Biochemist: The target is a (2Fe-2S)-binding protein from Sphingomonadales: MTHQSTIESFVAERRLRPICDACVGDYLGLRPEQVAAAANRMARQHALRRFEGRCSGCCTTRIVVEAPLP

The starting antibody Fv, with heavy (HC) and light (LC) chains each numbered sequentially, is: VH: QVQLVQSGAEVKETGESLNISCKVSGNSFTYYVISWVRQMPGNGLEWMGRINPLYSIINYRPSFQGHVTISADKSTSTAYLQWRSLKASDTAMYYCARLNMPPTGGRDEPEGLDIWGQGTMVTVSS VL: EIVMTQSPLTLPVTPGAPASISCRSSQSLLRSNTPTFLDWYLQKPGQSPQLLIYLVSNRFSGVPDRFSGSGSGTDFTLKISRVEAEDVGVYYCMQRLFTPDFGQGTRLEIK

Predicted structure:
Amino acid sequence: MTHQSTIESFVAERRLRPICDACVGDYLGLRPEQVAAAANRMARQHALRRFEGRCSGCCTTRIVVEAPLP
Amino acid sequence: QVQLVQSGAEVKETGESLNISCKVSGNSFTYYVISWVRQMPGNGLEWMGRINPLYSIINYRPSFQGHVTISADKSTSTAYLQWRSLKASDTAMYYCARLNMPPTGGRDEPEGLDIWGQGTMVTVSS
Amino acid sequence: EIVMTQSPLTLPVTPGAPASISCRSSQSLLRSNTPTFLDWYLQKPGQSPQLLIYLVSNRFSGVPDRFSGSGSGTDFTLKISRVEAEDVGVYYCMQRLFTPDFGQGTRLEIK
């Protein structure tokens, strides 16, 4: 719960710059699995987008998260 | 450029408290994740824990949990490492180091610990 | 806790010769959908550590191209194609996928 709101805030602050779970975790001090679980929940709720794309963190193609389009 | 400036060397006795600091130059402190790293005499590097001041997230190596406290003061751009009761085995060099978590519009690579403080030598006699 | 084992512990090198430092992790650092969080640091005599390589193979800004990193899973290597006098110091690998752990260090010496 607390992790989900922090991840949501972090992703929203990055606007339209997709980032993978692991890079989110590296910045926030969370394991990639913790981020993935929260991101999957938020994607089902339409609170973020989750797709394959270039991660703005590690600059490789991965499953990434991004804020919803306005 | 960005500098991490640590407080000066300390000579203490066992059982005393201690608070050492890591002051970050510039206005971007809240975007820096600050780690503390110990180097005991003649030994290698040991990660102790870190603080993300923007989100108030603190992570400890379990062996240091409860022995040290990591904190930050955003208004003074300073991270802290604190002991309530020093042990002789706390004699070491202590470094702070940053992971830059850039805001929008900059480079977004998590480049590891790219800037280090000069170190604080702590000597604890029994 | 991940044990990071470096070899050799002491590496004497003739100036201009190549050098290679091994780092092995006690658990795989490979995760699906995850970069490999393995970095390399150099601590020159009397100095603070400095970042050399991040995420296995990326040179940090200002690091000469004679330094390169490689590896996957449990086995990682730092190479210096031509050692110079300024390269003397202790080299550490560090994983940051879990609670971060440093290797024990490799002391590079000029002989």
């Amino acid at each position: 719960m607390t992790h989900q709101s922090t991840i949501e805030s972090f992703v929203a602050e990055r606007r339209l710059r997709p980032i993978c779970d692991a890079c989110v975790g590296d910045y926030l001090g969370l394991r990639p699995e913790q981020v993935a679980a929260a991101a999957n929940r938020m994607a089902r709720q339409h609170a973020l987008r989750r797709f394959e794309g270039r991660c703005s963190g590690c600059c490789t193609t991965r499953i990434v998260v991004e804020a919803p389009l306005p | 450029q960005v500098q991490l400036v640590q407080s000066g060397a300390e000579v203490k006795e066992t059982g005393e408290s201690l608070n050492i600091s890591c002051k970050v130059s510039g206005n971007s402190f809240t975007y820096y994740v600050i780690s503390w790293v110990r180097q005991m005499p003649g030994n290698g590097l040991e990660w102790m824990g870190r603080i993300n001041p923007l989100y108030s997230i603190i992570n400890y190596r379990p062996s240091f949990q409860g022995h040290v406290t990591i904190s930050a003061d955003k208004s003074t751009s300073t991270a802290y490492l604190q002991w309530r009761s020093l042990k002789a085995s706390d004699t070491a060099m202590y470094y702070c180091a940053r992971l830059n978590m850039p805001p929008t519009g900059g480079r977004d690579e998590p480049e590891g610990l790219d800037i280090w403080g000069q170190g604080t030598m702590v000597t604890v006699s029994s | 806790e991940i044990v990071m084992t470096q070899s050799p512990l002491t590496l004497p090198v003739t100036p201009g010769a190549p050098a290679s430092i091994s780092c092995r992790s006690s658990q795989s650092l490979l995760r699906s959908n995850t970069p490999t969080f393995l970095d390399w640091y150099l601590q020159k005599p009397g100095q603070s550590p400095q970042l050399l390589i991040y995420l296995v193979s990326n040179r940090f800004s200002g690091v000469p191209d004679r330094f390169s990193g490689s590896g996957s899973g449990t086995d990682f290597t730092l190479k210096i194609s031509r050692v110079e006098a300024e390269d003397v110091g202790v080299y550490y690998c560090m994983q940051r996928l879990f609670t971060p752990d440093f290797g024990q260090g490799t002391r590079l010496e000029i002989k």

Structural biologist: All structures and binding effects here are computed estimates, untested by experiment.

Biochemist: True or false: with HC N52H + HC P110R + LC T34A, predicted binding is weaker than at the start.

Structural biologist: True, so the start remains our reference. Originally, HC N52 hydrogen-bonds to target Y27's backbone, HC P110 rests against target C23, Y27 and G57, and LC T34 contacts target A22 and R62. The variant cannot be placed reliably, leaving its contacts unknown.

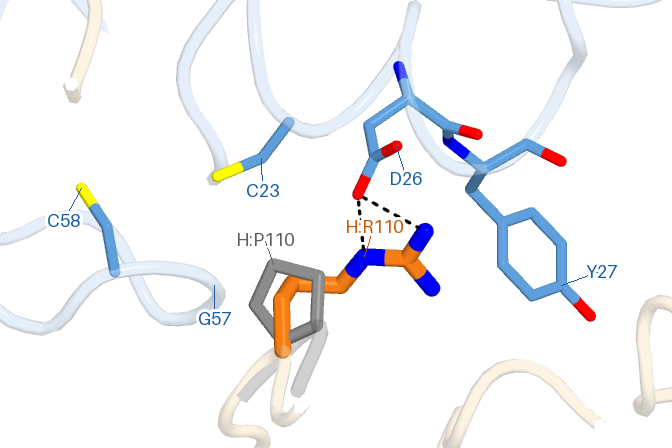
HC P110R near target C23, Y27 and G57, with the old side chain gray, the new orange and target residues blue. Throughout, dashed lines are the polar contacts of just the one model drawn; the description keeps to bonds found in a majority of the models.

Biochemist: Is HC P103S + LC T34G a predicted upgrade?

Structural biologist: No, a large downgrade. HC P103 and LC T34 hydrogen-bond through their backbones to target R17 and R62, respectively. Both replacements allow more flexibility, but without a dependable structure the cause is unclear.

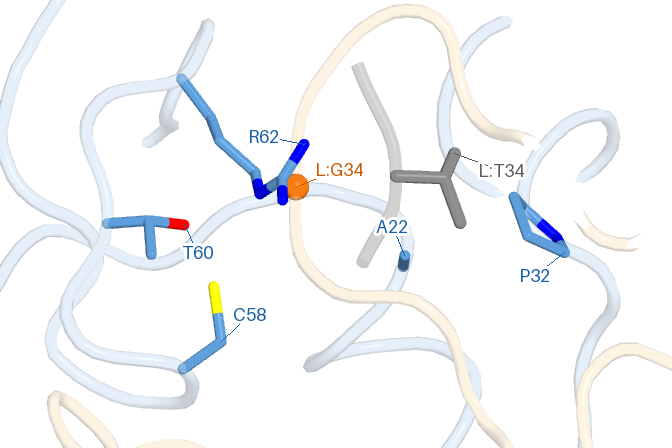
LC T34G, overlaid on the earlier pose, near target A22 and R62.

Biochemist: How does LC N33D + LC F37M compare in predicted affinity?

Structural biologist: It falls far short, and its placement is uncertain. LC N33 lies against target R62 and I63, bonding to the latter's backbone, while LC F37 covers target A22 and D26. Losing the amide donor or the flat ring could be responsible.

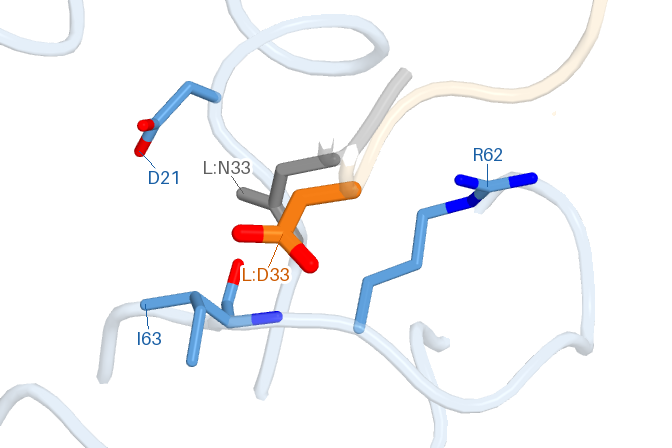
LC N33D, overlaid on the earlier pose, near target D21, R62 and I63.

Biochemist: Does HC T104R + LC T34G + LC T99G leave affinity intact?

Structural biologist: Predicted affinity actually increases, making this the reference. LC G34 gives up packing against target A22 but keeps the backbone bond to target R62. HC 104, previously peripheral, now brings a like charge near target R15, and LC 99 has no stable contact either way. Elsewhere, HC V33, N52 and Y55 close around target Y27, which may help, though no single edit can be credited.

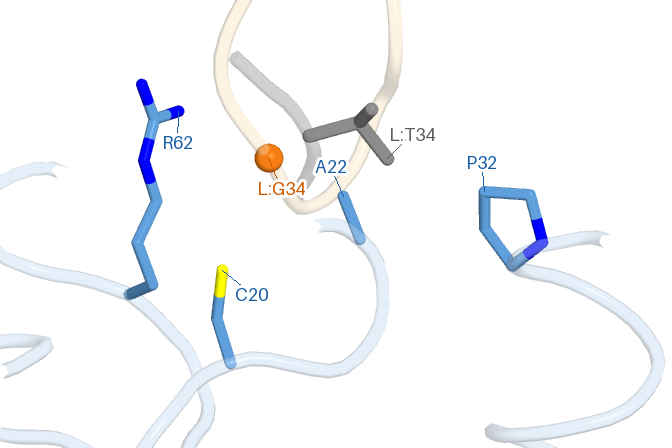
LC T34G beside target A22 and R62.

Biochemist: Does LC R31H + LC P35Y show enhanced predicted affinity?

Structural biologist: No, greatly diminished, with no trustworthy pose. LC R31 forms a salt bridge with target E33 that mostly neutral histidine would struggle to keep. LC P35 fits against target C23 and C58, where tyrosine may be too bulky.

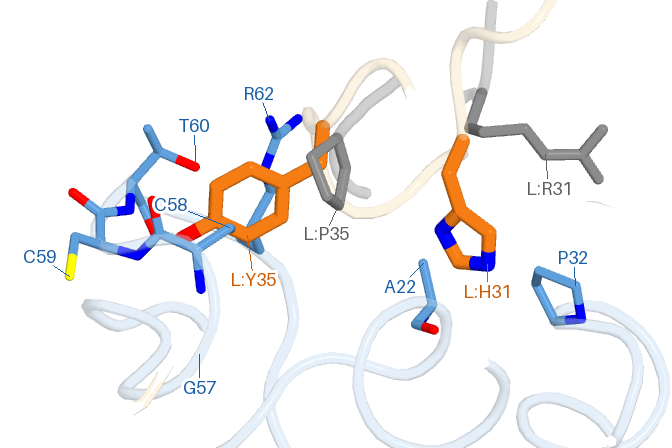
LC R31H + LC P35Y, overlaid on the earlier pose, near target P32 and C58.

Biochemist: True or false: HC I57H + HC G105Q weakens modelled binding.

Structural biologist: True, greatly, and the new contacts are unresolved. HC I57 meets target L28, a hydrophobic pairing that polar histidine probably suits poorly. HC G105 only grazes target R17.

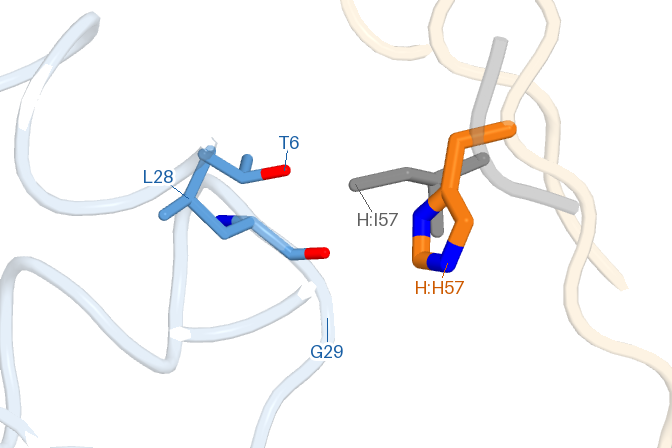
HC I57H, overlaid on the earlier pose, near target L28.

Biochemist: Is HC G105L + LC F37A an upgrade?

Structural biologist: No, a large predicted downgrade, without a reliable structure. Alanine probably cannot replace LC F37's ring across target A22, C23 and D26. Leucine may also restrict the loop at HC G105, near target R17.

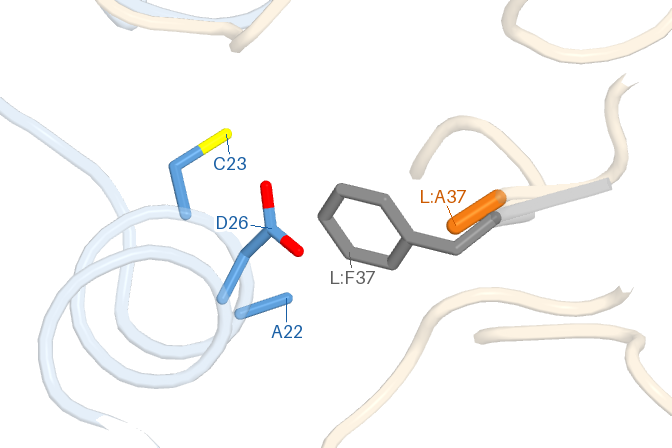
LC F37A, overlaid on the earlier pose, near target A22, C23 and D26.

Biochemist: How does HC T30K + HC P103S compare with the reference?

Structural biologist: It is predicted to bind far better and becomes the reference. HC 30 goes from no stable contact to brushing target Y27. Serine at HC 103 surrenders proline's contacts with target F10, Y27 and R17, but HC M101 gains target F10, and HC P102 gains target I19 and Y27. The loop may settle better, although HC P103S also appeared in the losing second step, so context seems to matter.

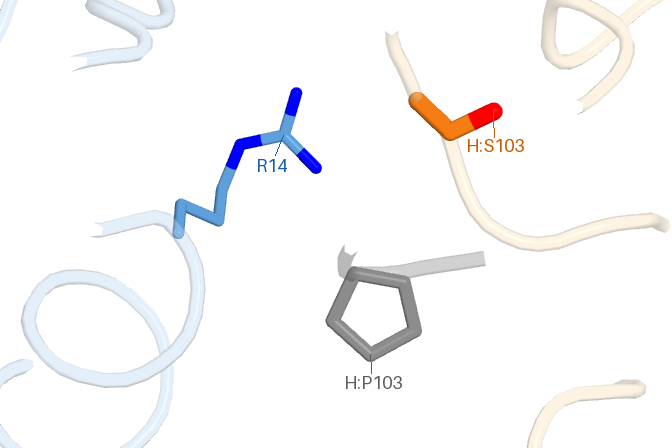
HC P103S near target R14, with the old binder overlaid on the new pose.

Biochemist: Does HC R104T + HC E111R preserve affinity?

Structural biologist: Computed affinity rises, and both edits carry forward. HC E111 had no lasting contact, whereas arginine lies against target G57 and hydrogen-bonds to its backbone. Restoring HC T104 gives up packing against target R17 but removes a positive charge from an arginine-rich patch. Either could help.

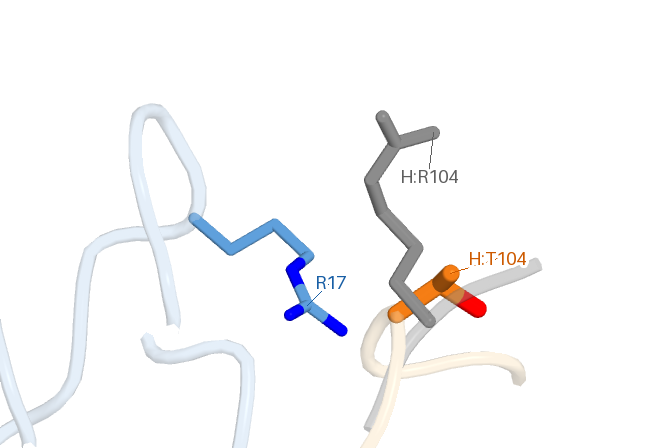
HC R104T beside target R17.

Biochemist: Does HC R50Y + HC G106P enhance predicted affinity?

Structural biologist: No, it drops sharply, and the pose is uncertain. HC R50 hydrogen-bonds to the backbone of target D26 and Y27, a double contact tyrosine is unlikely to reproduce. HC G106 only skims target C59, but proline could distort its loop.

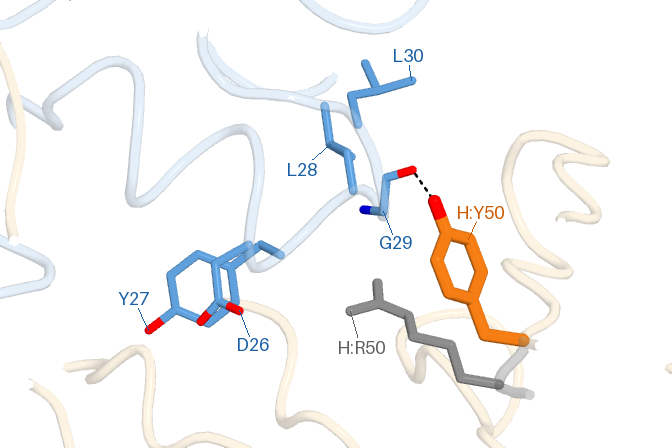
HC R50Y near target D26 and Y27.

Biochemist: True or false: HC I57L + HC P102K is expected to bind less well.

Structural biologist: True. Leucine keeps HC 57 against target L28. Lysine at HC 102 loses proline's packing with target I19 and Y27 and its backbone bond to target R14. That seems the likelier cause, despite new polar contacts elsewhere.

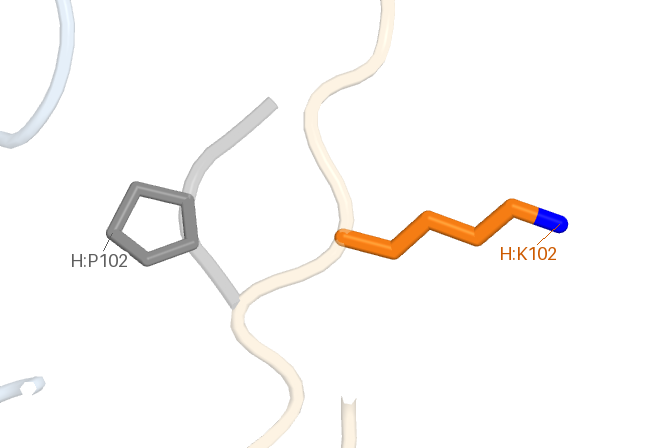
HC P102K, with the old binder overlaid on the new pose and no target residue close enough to draw.

Biochemist: Is HC N59T + HC S103G + HC E109F an upgrade?

Structural biologist: No, a large predicted downgrade. HC 59 loses its packing and hydrogen bond with target G29, perhaps because threonine has less reach. HC G103 keeps the backbone bond to target R17 but loses the one to R14. HC E109 hardly reached target S56, and phenylalanine finds no partner.

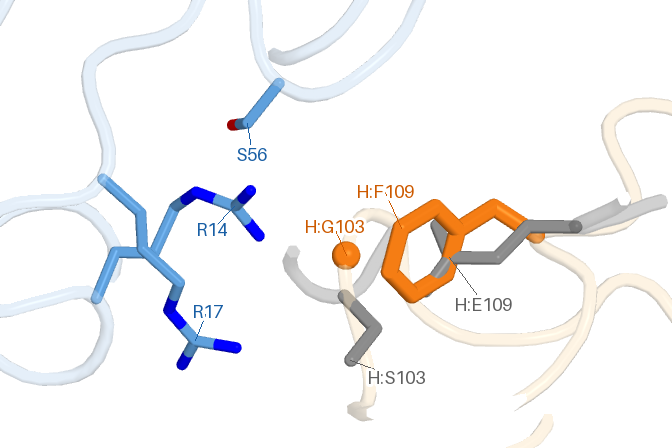
HC S103G + HC E109F with target R14, R17 and S56.

Biochemist: How does HC R111E + LC G34T compare in modelled affinity?

Structural biologist: It falls far short. These reversions remove HC 111's hold on target G57 and trade LC 34's backbone bond to target R62 for packing against target A22. At least one of the replaced residues appears important.

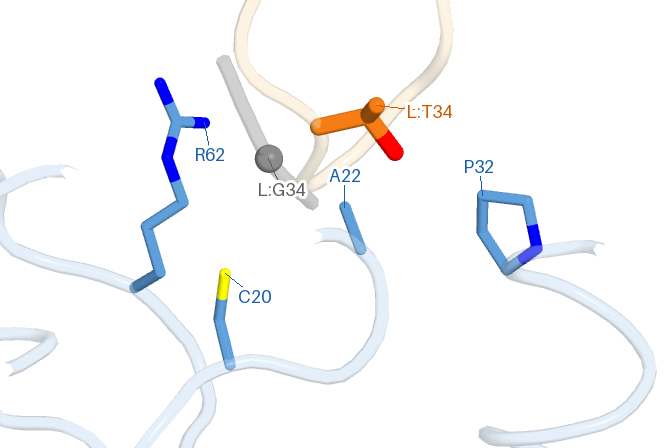
LC G34T beside target A22 and R62.

Biochemist: Does HC L99P + LC R96N leave affinity intact?

Structural biologist: No, predicted affinity drops steeply, with no credible placement. Both original residues engage target D26, HC L99 by packing and LC R96 by a salt bridge. Asparagine cannot supply that charge, and proline may reshape the loop.

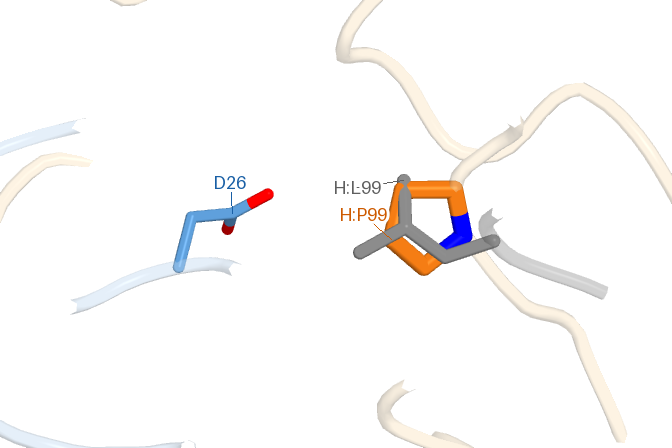
HC L99P near target D26.

Biochemist: Does HC R50K + LC N33M show enhanced predicted affinity?

Structural biologist: No, much diminished. Lysine keeps HC 50 positive yet loses the bonds to the backbone of target D26 and Y27, suggesting arginine's geometry matters. Methionine at LC 33 bonds through its backbone to target R62 but forfeits asparagine's hydrogen bonds to target D21 and I63.

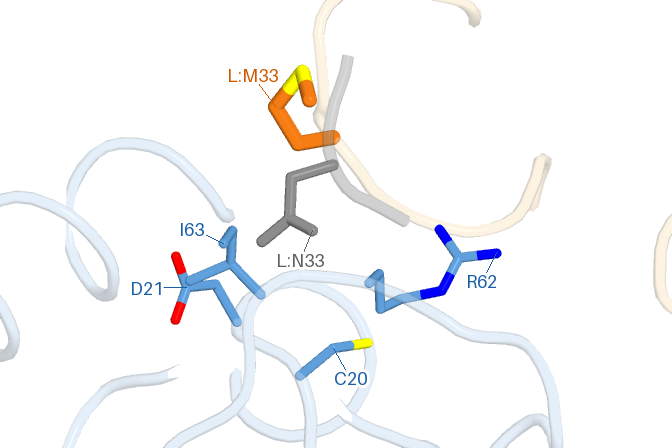
LC N33M with target D21, R62 and I63.

Biochemist: True or false: HC K30H + HC R50G + LC F37L weakens predicted binding.

Structural biologist: True, by a wide margin, and the new geometry is unresolved. HC K30 only brushes target Y27, so likelier causes are losing HC R50's hydrogen bonds or LC F37's ring over target A22, C23 and D26.

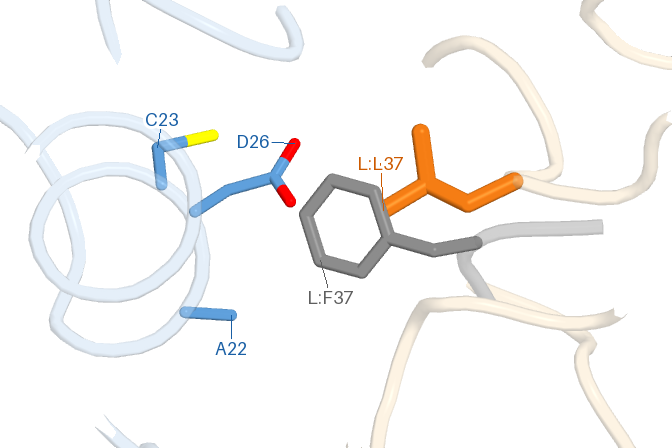
LC F37L near target A22, C23 and D26.

Biochemist: Which design is best overall?

Structural biologist: The one from step nine, carrying HC T30K + HC P103S + HC E111R + LC T34G + LC T99G. Its interface is confidently modelled, and it is predicted to bind far better than the start: VH: QVQLVQSGAEVKETGESLNISCKVSGNSFKYYVISWVRQMPGNGLEWMGRINPLYSIINYRPSFQGHVTISADKSTSTAYLQWRSLKASDTAMYYCARLNMPSTGGRDEPRGLDIWGQGTMVTVSS VL: EIVMTQSPLTLPVTPGAPASISCRSSQSLLRSNGPTFLDWYLQKPGQSPQLLIYLVSNRFSGVPDRFSGSGSGTDFTLKISRVEAEDVGVYYCMQRLFGPDFGQGTRLEIK

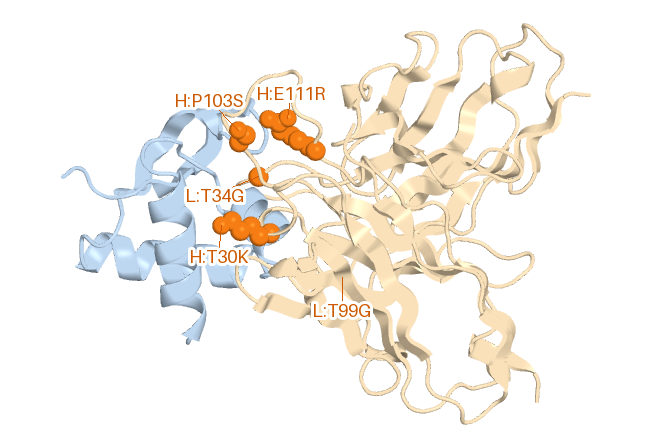
The final complex, with the target pale blue, the binder pale orange and changed side chains as orange spheres.

Biochemist: What does this target want from a binder?

Structural biologist: The predictions favor surrounding target D26 and Y27, with arginine at HC 50 for their backbone, arginine at LC 96 for the acid and an aromatic ring at LC 37. They favor nonpolar packing from HC 57 onto target L28, and from HC M101 and P102 onto target F10, I19 and Y27. Around these sit hydrogen bonds: HC N59 to target G29, HC S103 to target R14 and R17, HC R111 to target G57, LC N33 to target D21 and I63, and LC G34 to target R62.

They argue against replacing those arginines or asparagines, removing the LC 37 ring, or putting long side chains at LC 35, HC 102 or HC 105. Because every step combines edits, each individual preference remains an inference.